Binder design against mouse NudC domain-containing protein 2

A phenylalanine on a loop of mouse NudC domain-containing protein 2 marks this binding site, touching both a helix and a strand of a 66-residue minibinder. Beside it, the binder's second helix lies against a target helix, and its second strand pairs with a target strand.

Target sequence: SAPFEERSGVVPCGTPWGQWYQTLEEVFIEVQVPPGTRAQDIQCGLQSRHVALAVGGREILKGKLFDSTIADEGTWTLEDRKMVRIVLTKTKRDAANCWTSLLESEYAADPWVQDQMQRKLTLERFQKENPGFDFSGAEISGNYTKGGPDFSNLEK

Starting binder: EIKFTFTFPTGEDSEKLIQQFLDEVKREVPGISDKDLNIARKFMESVVEEFLKDNGYLEITFLFPQ

Predicted structure:
């Protein structure tokens, strides 16, 4: 069986340019860039409901976000000379506001990743609401053969 | 640590199954507080509501110290 594992504490959704993931409060976008990329090569626009990123004049992603963010809190950095990391702050931060895609119609999590993201956010919510109760060993799993996604194709 | 795994098939009375689980936890972890039992109950109720699909089933695991 596939273990529920908290690698680096996130459930990433892979994209052609890198990955994105989320917590209750934030959305993270990590974009691979060529070695030697400098900050001056990066054009990044962050608005409440929109994101745009170009590197070296090439558009990497642009569009309407799944849900709104707090524009003044959005940031980006160029890390390790090979990755642009964008951090956005959600306006709606409970488990019911799990983003199922990064943009309205693009970079959607597949059903397995979507389910794992939702499970992670539900656990995070209960941990925050009940700090005296140890949820670190709690796990939500299941066999979905009669009503859920078919996980047999998600093993590499 | 004491591991509890509980299964929720569709079509079963989830309230009854949750109570059976909590009775077992109380039996195996006799020092557990009513507050902690209520937290576990609320968590299980939320997980069943959010994740139990029509024709599937769901498992919930807890670890309690011992």
């Amino acid at each position: 069986s596939a273990p529920f594992e908290e690698r680096s504490g996130v459930v990433p959704c892979g994209t052609p340019w890198g990955q994105w993931y989320q917590t209750l409060e934030e959305v993270f976008i990590e974009v691979q860039v060529p070695p030697g990329t400098r900050a001056q090569d990066i054009q990044c626009g962050l608005q409440s409901r929109h994101v745009a990123l170009a590197v070296g004049g090439r558009e990497i992603l642009k569009g309407k976000l799944f849900d709104s963010t707090i524009a003044d809190e959005g940031t980006w950095t160029l890390e390790d000379r090979k990755m642009v990391r964008i951090v956005l702050t959600k306006t709606k931060r409970d488990a019911a506001n799990c983003w199922t895609s990064l943009l309205e119609s693009e970079y959607a999590a597949d059903p397995w990743v979507q389910d794992q993201m939702q499970r992670k956010l539900t656990l995070e919510r209960f941990q925050k609401e009940n700090p005296g109760f140890d949820f670190s060993g709690a796990e939500i799993s299941g066999n979905y053969t009669k009503g859920g996604p078919d996980f047999s194709n998600l093993e590499k | 640590e004491i591991k509890f795994t509980f299964t929720f098939p569709t079509g079963e009375d989830s309230e009854k199954l949750i109570q059976q689980f909590l009775d077992e936890v109380k039996r195996e972890v006799p020092g557990i507080s009513d507050k902690d039992l209520n937290i576990a109950r609320k968590f299980m109720e939320s997980v069943v509501e959010e994740f139990l699909k029509d024709n599937g089933y769901l498992e919930i695991t807890f670890l309690f110290p011992q």

All structures and effects on binding here are computed predictions, not measurements. Substitutions are always in the binder, and residues numbered above 66 belong to the target. Each variant is made from and compared with the current lead, the best design so far.

1. Problem: Would the S46Y variant bind the target more weakly than the starting design, or more strongly? Solution: Far more weakly, by prediction. S46, on the binder's second helix, rests against target F126. With tyrosine there, the binder cannot be placed reliably. The large ring may not fit against the target helix, though no dependable contacts confirm this.

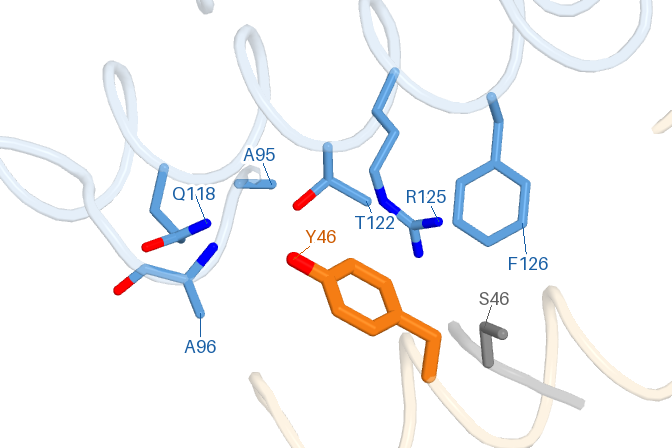
S46Y near target T122, R125 and F126, with the old side chain gray, the new one orange and target residues blue. Dashes in these pictures mark polar contacts in a single prediction; the discussion ignores those that don't recur across predictions.

2. Problem: Will the target be bound less tightly after K42F/F51Y/L58D/E59S? Solution: Yes, much less tightly in the model. In the current lead, helix residue F51 lies against target Q118, R119 and T122, strand residue E59 pairs with S141, and K42 and L58 only graze the target. The variant has no trustworthy binding geometry, so the blame cannot be assigned.

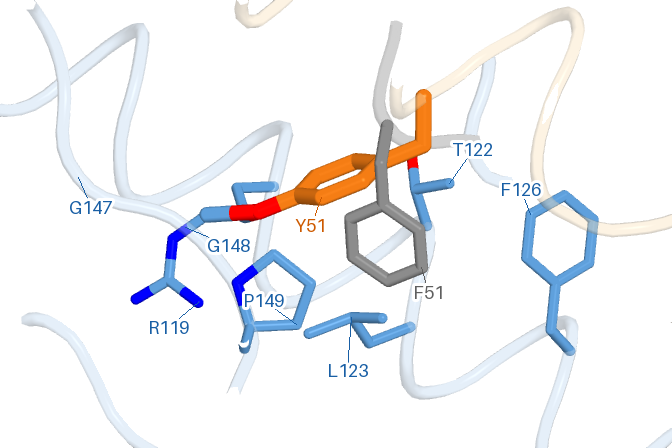
F51Y with target R119, T122, L123 and F126.

3. Problem: Say what K53P does to the interaction with the target. Solution: It is predicted to tighten the interaction. Loop residue K53 has no lasting target contact, whereas proline meets N143, and binder F51 now reaches I140 as well. Proline restricts the backbone and may steady the loop between helix and strand. This variant becomes the current lead.

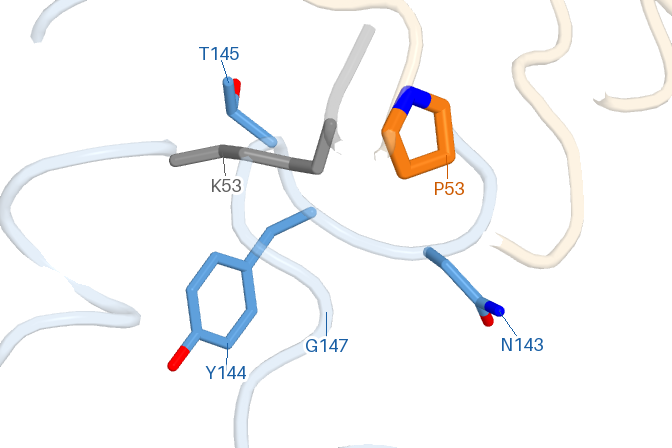
K53P with target N143, Y144, T145 and G147.

4. Problem: True or false: the K42V/E50K/F51T/E59H variant binds the target less tightly than the current lead does. Solution: True; predicted binding is far weaker, and no convincing complex forms. In the current lead, E50 hydrogen-bonds to target T122 and forms a salt bridge with R125. Reversing that charge could hurt, as could removing the F51 ring, but neither is separated from the substitutions at 42 and 59.

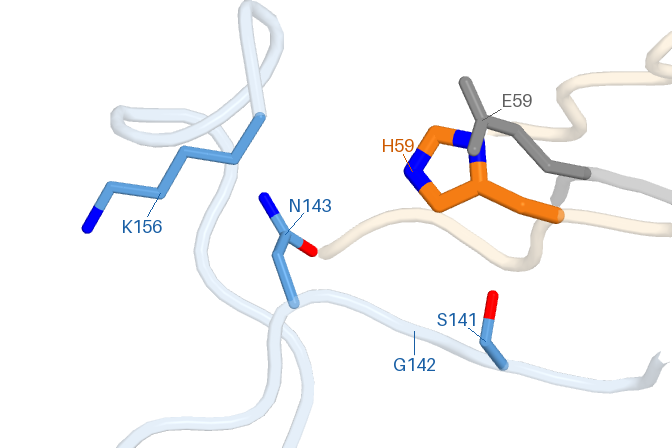
E59H with target S141, G142, N143 and K156.

5. Problem: How is binding affected by S46E/L58V? Solution: Positively, the model predicts. At position 46, serine's hydrogen bond to target R125 becomes a salt bridge, while contact with F126 remains. V58, like the leucine before it, only brushes the target. The charge pair is the likelier cause, although the substitutions are not tested apart. Both are carried forward.

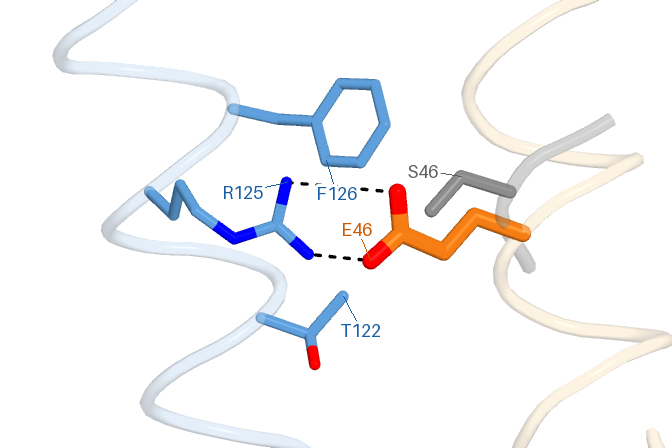
S46E with target T122, R125 and F126.

6. Problem: Would E46Q/T61R bind more weakly than the current lead, or more strongly? Solution: Weaker binding is expected. Neutral Q46 still touches target F126 but loses the salt bridge to R125. On the strand, R61 keeps its backbone bond to E139 and adds a salt bridge to it. That gain apparently fails to offset the losses, which include binder F51 against I140 and F62 against F135.

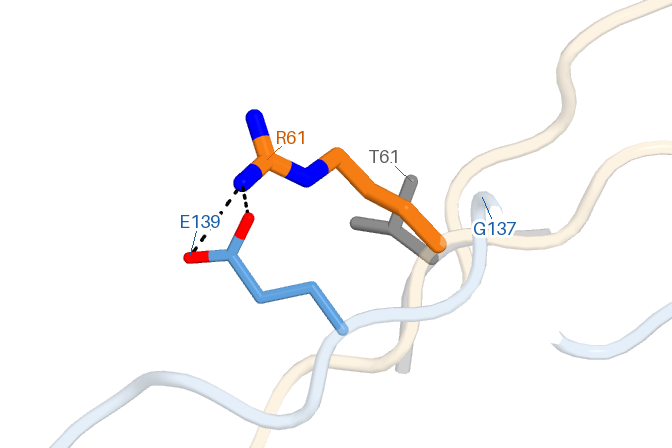
T61R with target G137 and E139.

7. Problem: Will the target be held less tightly after E50L/E59N? Solution: No, about equally tightly, as modelled. L50 replaces a hydrogen bond to target T122 with packing against it, and N59 preserves the backbone pairing with S141. Neither glutamate seems essential in the current lead, which stays unchanged.

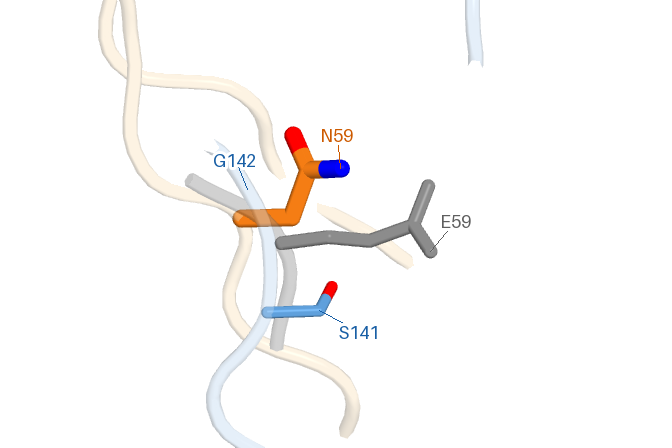
E59N with target S141 and G142.

8. Problem: Say what F43K does to the interaction. Solution: It greatly loosens the predicted interaction. Helix residue F43 sits in a hydrophobic patch formed by target L123, F126, F135 and I140. The lysine variant finds no reliable placement, plausibly because burying a charge among those side chains is costly.

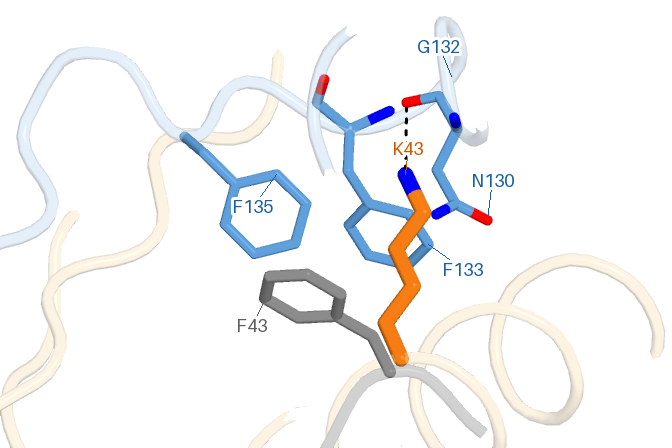
F43K with target N130, G132, F133 and F135.

9. Problem: True or false: F51D/G56L binds less tightly than the current lead. Solution: True, and by a large computed margin. F51 spans target Q118, R119, T122 and I140. Aspartate trades this packing for a salt bridge with R119, close to the like-charged D115. In the loop, L56 gains contacts with Y144 and T145, and the binder shifts. Lost packing and repulsion are reasonable suspects, but G56L may contribute.

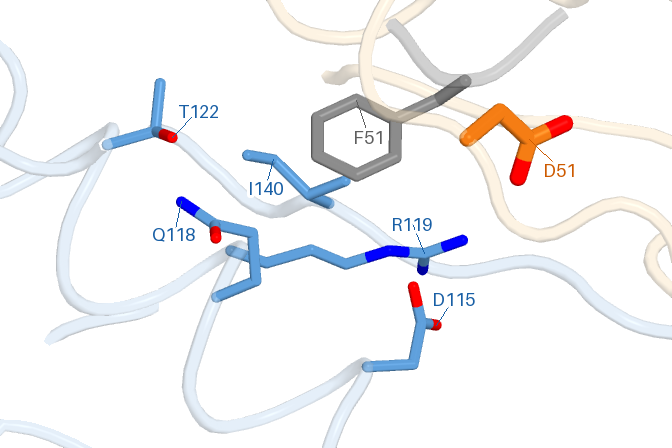
F51D with target D115, Q118, R119, T122 and I140.

10. Problem: How is binding affected by F43L/E50Q/E59N/F62L? Solution: Favorably, according to the prediction. L43 keeps target L123 and F126 but no longer reaches F135 or I140, while strand residue L62 keeps F135 and loses F133. Q50 gives up the hydrogen bond to T122, and N59 retains only the backbone bond to S141. Binder K42 gains contact with F126 as F51 loses T122. These mostly reduced contacts do not explain the improvement. All four substitutions enter the current lead.

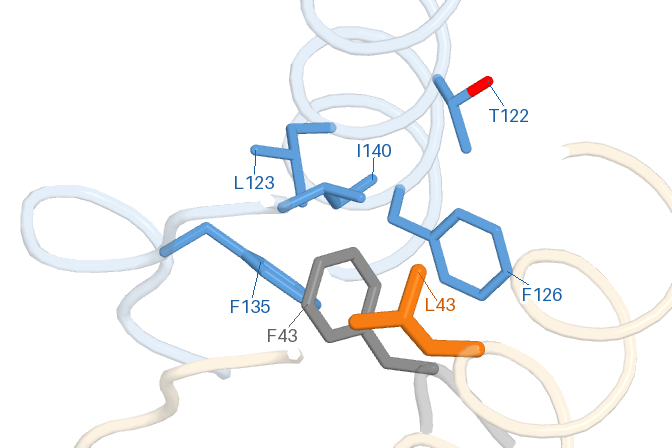
F43L with target T122, L123, F126, F135 and I140.

11. Problem: Would the E46M variant bind more weakly or more strongly? Solution: More weakly, the model suggests. Methionine lies against target T122 and F126 but cannot replace glutamate's salt bridge with R125. This single substitution, together with variant 6, points to the value of a negative charge here.

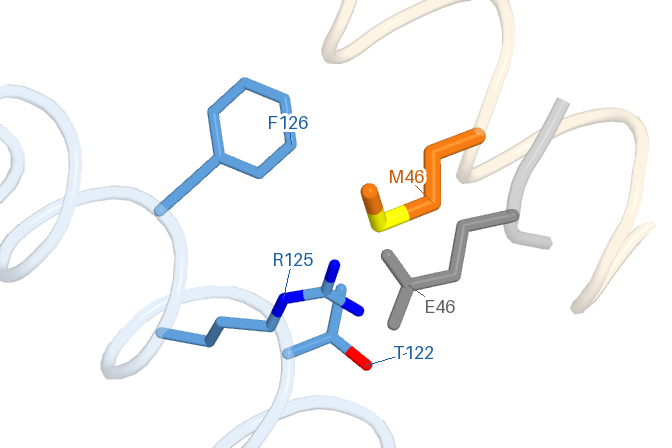
E46M with target T122, R125 and F126.

12. Problem: Will the target be bound less tightly after D36I/E46M/F51L/N59R? Solution: Yes, far less tightly by prediction. In the current lead, D36 touches target F133, E46 pairs with R125, F51 contacts Q118, R119 and I140, and N59 bonds to S141. The variant's placement is too uncertain to interpret. E46M is unfavorable alone, but the other substitutions' shares are unknown.

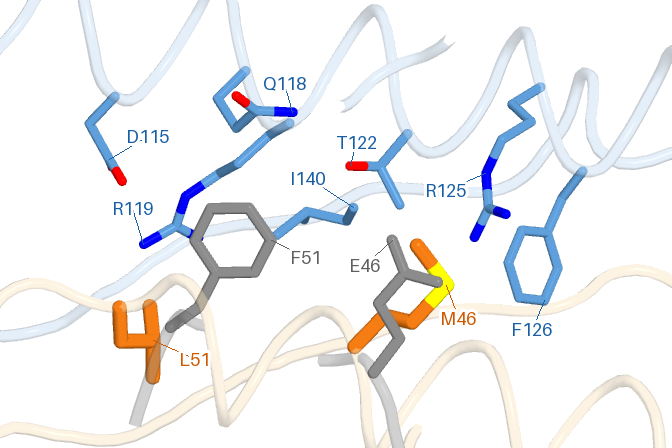
E46M and F51L with target Q118, R119, R125, F126 and I140.

13. Problem: Say what T5I/G56N/N59D/F64L does to the interaction. Solution: Nothing notable; the modelled interaction holds. Position 5, on the first strand, still lacks a stable target contact. D59 keeps the backbone bond to S141, and L64 takes over contact with F133. N56 adds a backbone bond to N143 and touches T145, with no net benefit. The current lead is retained.

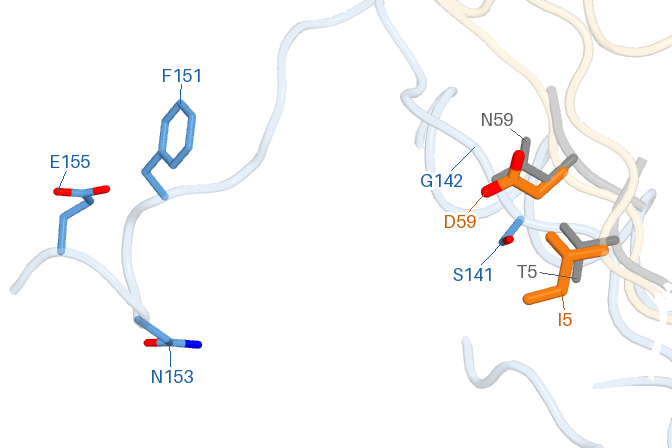
N59D and T5I with target S141, G142, F151, N153 and E155.

14. Problem: True or false: the D36W variant binds less tightly than the current lead. Solution: Probably true, though the prediction leaves some doubt. Helix residue D36 touches target F133, and tryptophan spreads onto G132 and D134 too. Meanwhile, binder I39 and L62 both lose F135, suggesting that the bulky ring disturbs neighboring packing.

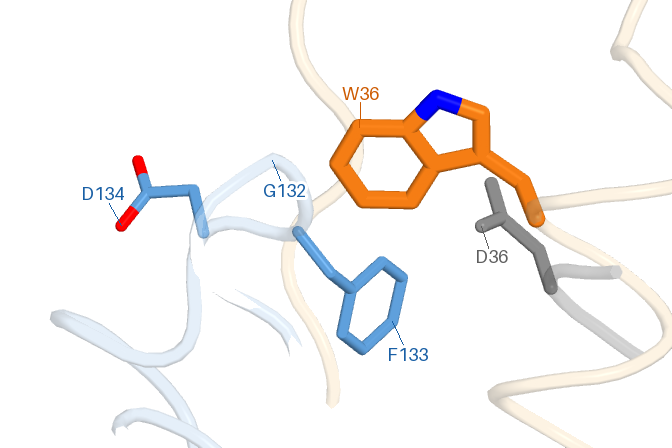
D36W with target G132, F133 and D134.

15. Problem: How is binding affected by K3E? Solution: It isn't, really, in the model. Neither lysine nor glutamate at this first-strand position contacts the target consistently, which may be why the charge reversal is tolerated. The substitution is not kept.

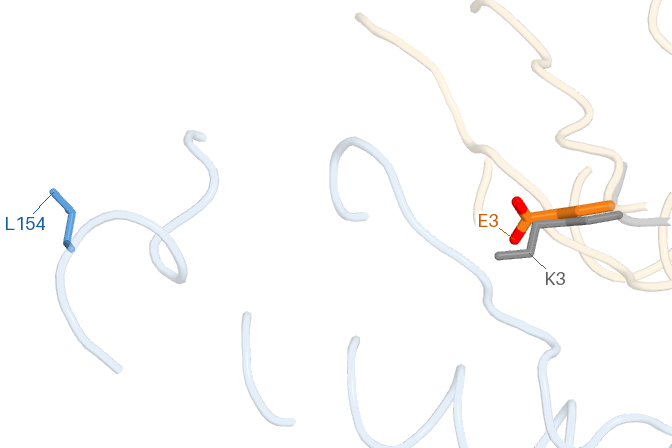
K3E with target L154.

16. Problem: Would F64L bind more weakly than the current lead, or more strongly? Solution: Probably neither; the predictions are roughly equal. At the end of the second strand, either side chain rests on target F133. As in variant 13, a nonaromatic hydrophobic residue appears sufficient. The current lead keeps F64.

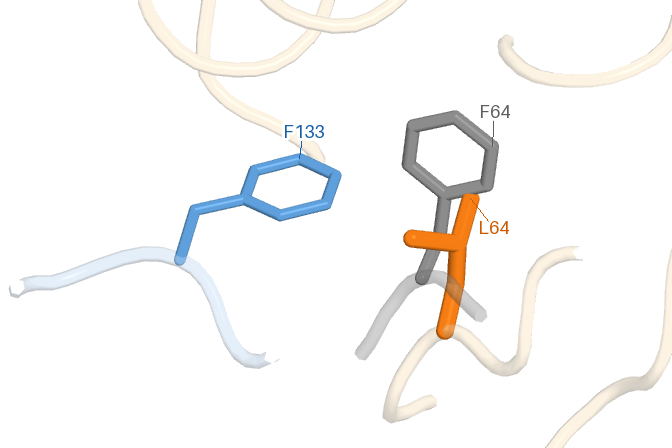
F64L with target F133.

17. Problem: Will the target be held less tightly after P53S/N55Y/G56Y/Y57S? Solution: No, similar binding is expected. S53 loses proline's light touch on target N143, and S57 lacks tyrosine's packing against G142 and N143. However, Y55 hydrogen-bonds to D115 and R119, and both Y56 and S57 make backbone bonds to N143. Gains and losses may cancel in this remodelled loop, and the current lead stands.

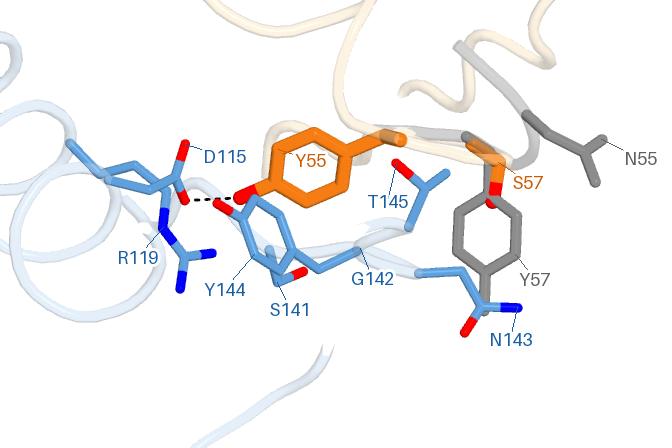
N55Y and Y57S with target D115, R119, G142, N143 and Y144.

18. Problem: Say what D36I/V58N does to the interaction. Solution: It loosens the computed interaction sharply. I36 still touches target F133, and N58 forms a hydrogen bond to R119, which valine only skims. Yet binder I39 loses F133 and F51 loses I140. Asparagine may support the strand less well than valine, or isoleucine may unsettle the helix's fit; this pair cannot distinguish the two.

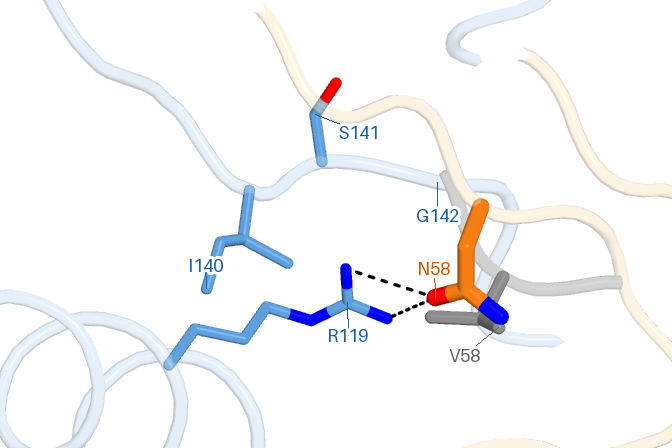
V58N with target R119, I140, S141 and G142.

19. Problem: True or false: K3E/L43F binds less tightly than the current lead does. Solution: False; predicted binding is roughly equal. E3 again has no steady partner. F43 regains target F135 and I140, while binder K42 loses F126. Since K3E alone changes little, phenylalanine and leucine seem to suit this patch similarly. Neither substitution is carried forward.

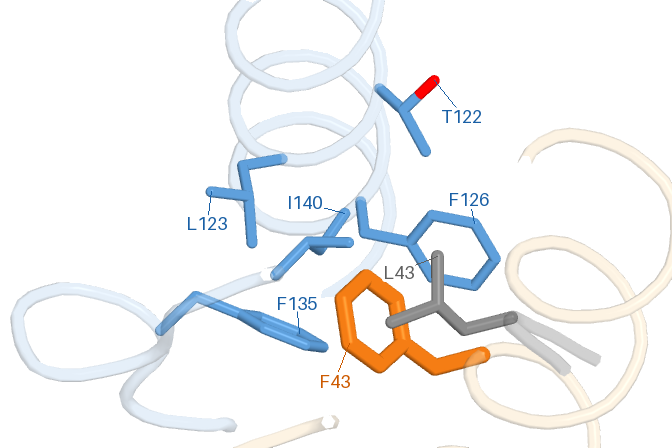
L43F with target T122, L123, F126, F135 and I140.

The best design overall is variant 10, which carries F43L/S46E/E50Q/K53P/L58V/E59N/F62L relative to the start. It is predicted to bind far better than the starting design, with moderate confidence in the modelled interface.

Final binder: EIKFTFTFPTGEDSEKLIQQFLDEVKREVPGISDKDLNIARKLMEEVVEQFLPDNGYVNITLLFPQ

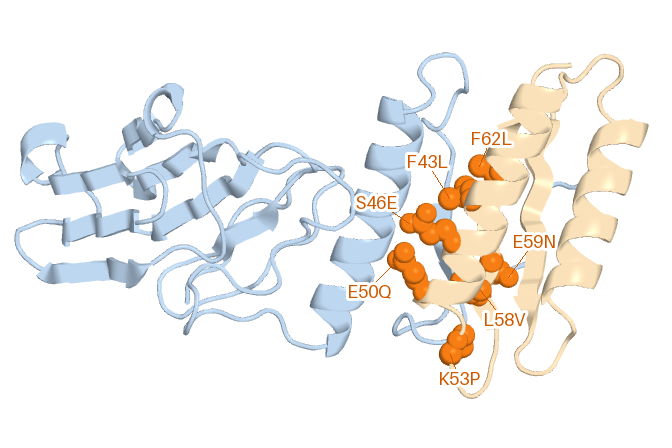
The final complex, with the target pale blue, the binder pale orange and side chains that differ from the start as orange spheres.

Against this target, the predictions favor a helix with a hydrophobic face and one well-placed negative charge. Binder position 43 suits leucine or phenylalanine against target L123 and F126, supported by I39 at the F133 loop and V47 at I140. Position 46 favors glutamate, paired with R125. Phenylalanine is the safest choice at 51, against Q118, R119 and I140: every variant replacing it fares far worse, although each carries other substitutions too.

The predictions also favor proline over lysine at loop position 53, followed by a strand whose backbone pairs with target S141 and E139 at positions 59 and 61. Hydrophobic residues at 62 and 64 cover F135 and F133. There is latitude at 50 (glutamate, glutamine or leucine), at 59 (glutamate, asparagine or aspartate) and in the loop.

The substitutions to avoid, as modelled, are lysine at 43, tyrosine or methionine at 46, and probably tryptophan at 36. Isoleucine at 36 and polar residues at 58 also look risky, though that evidence comes only from combined substitutions.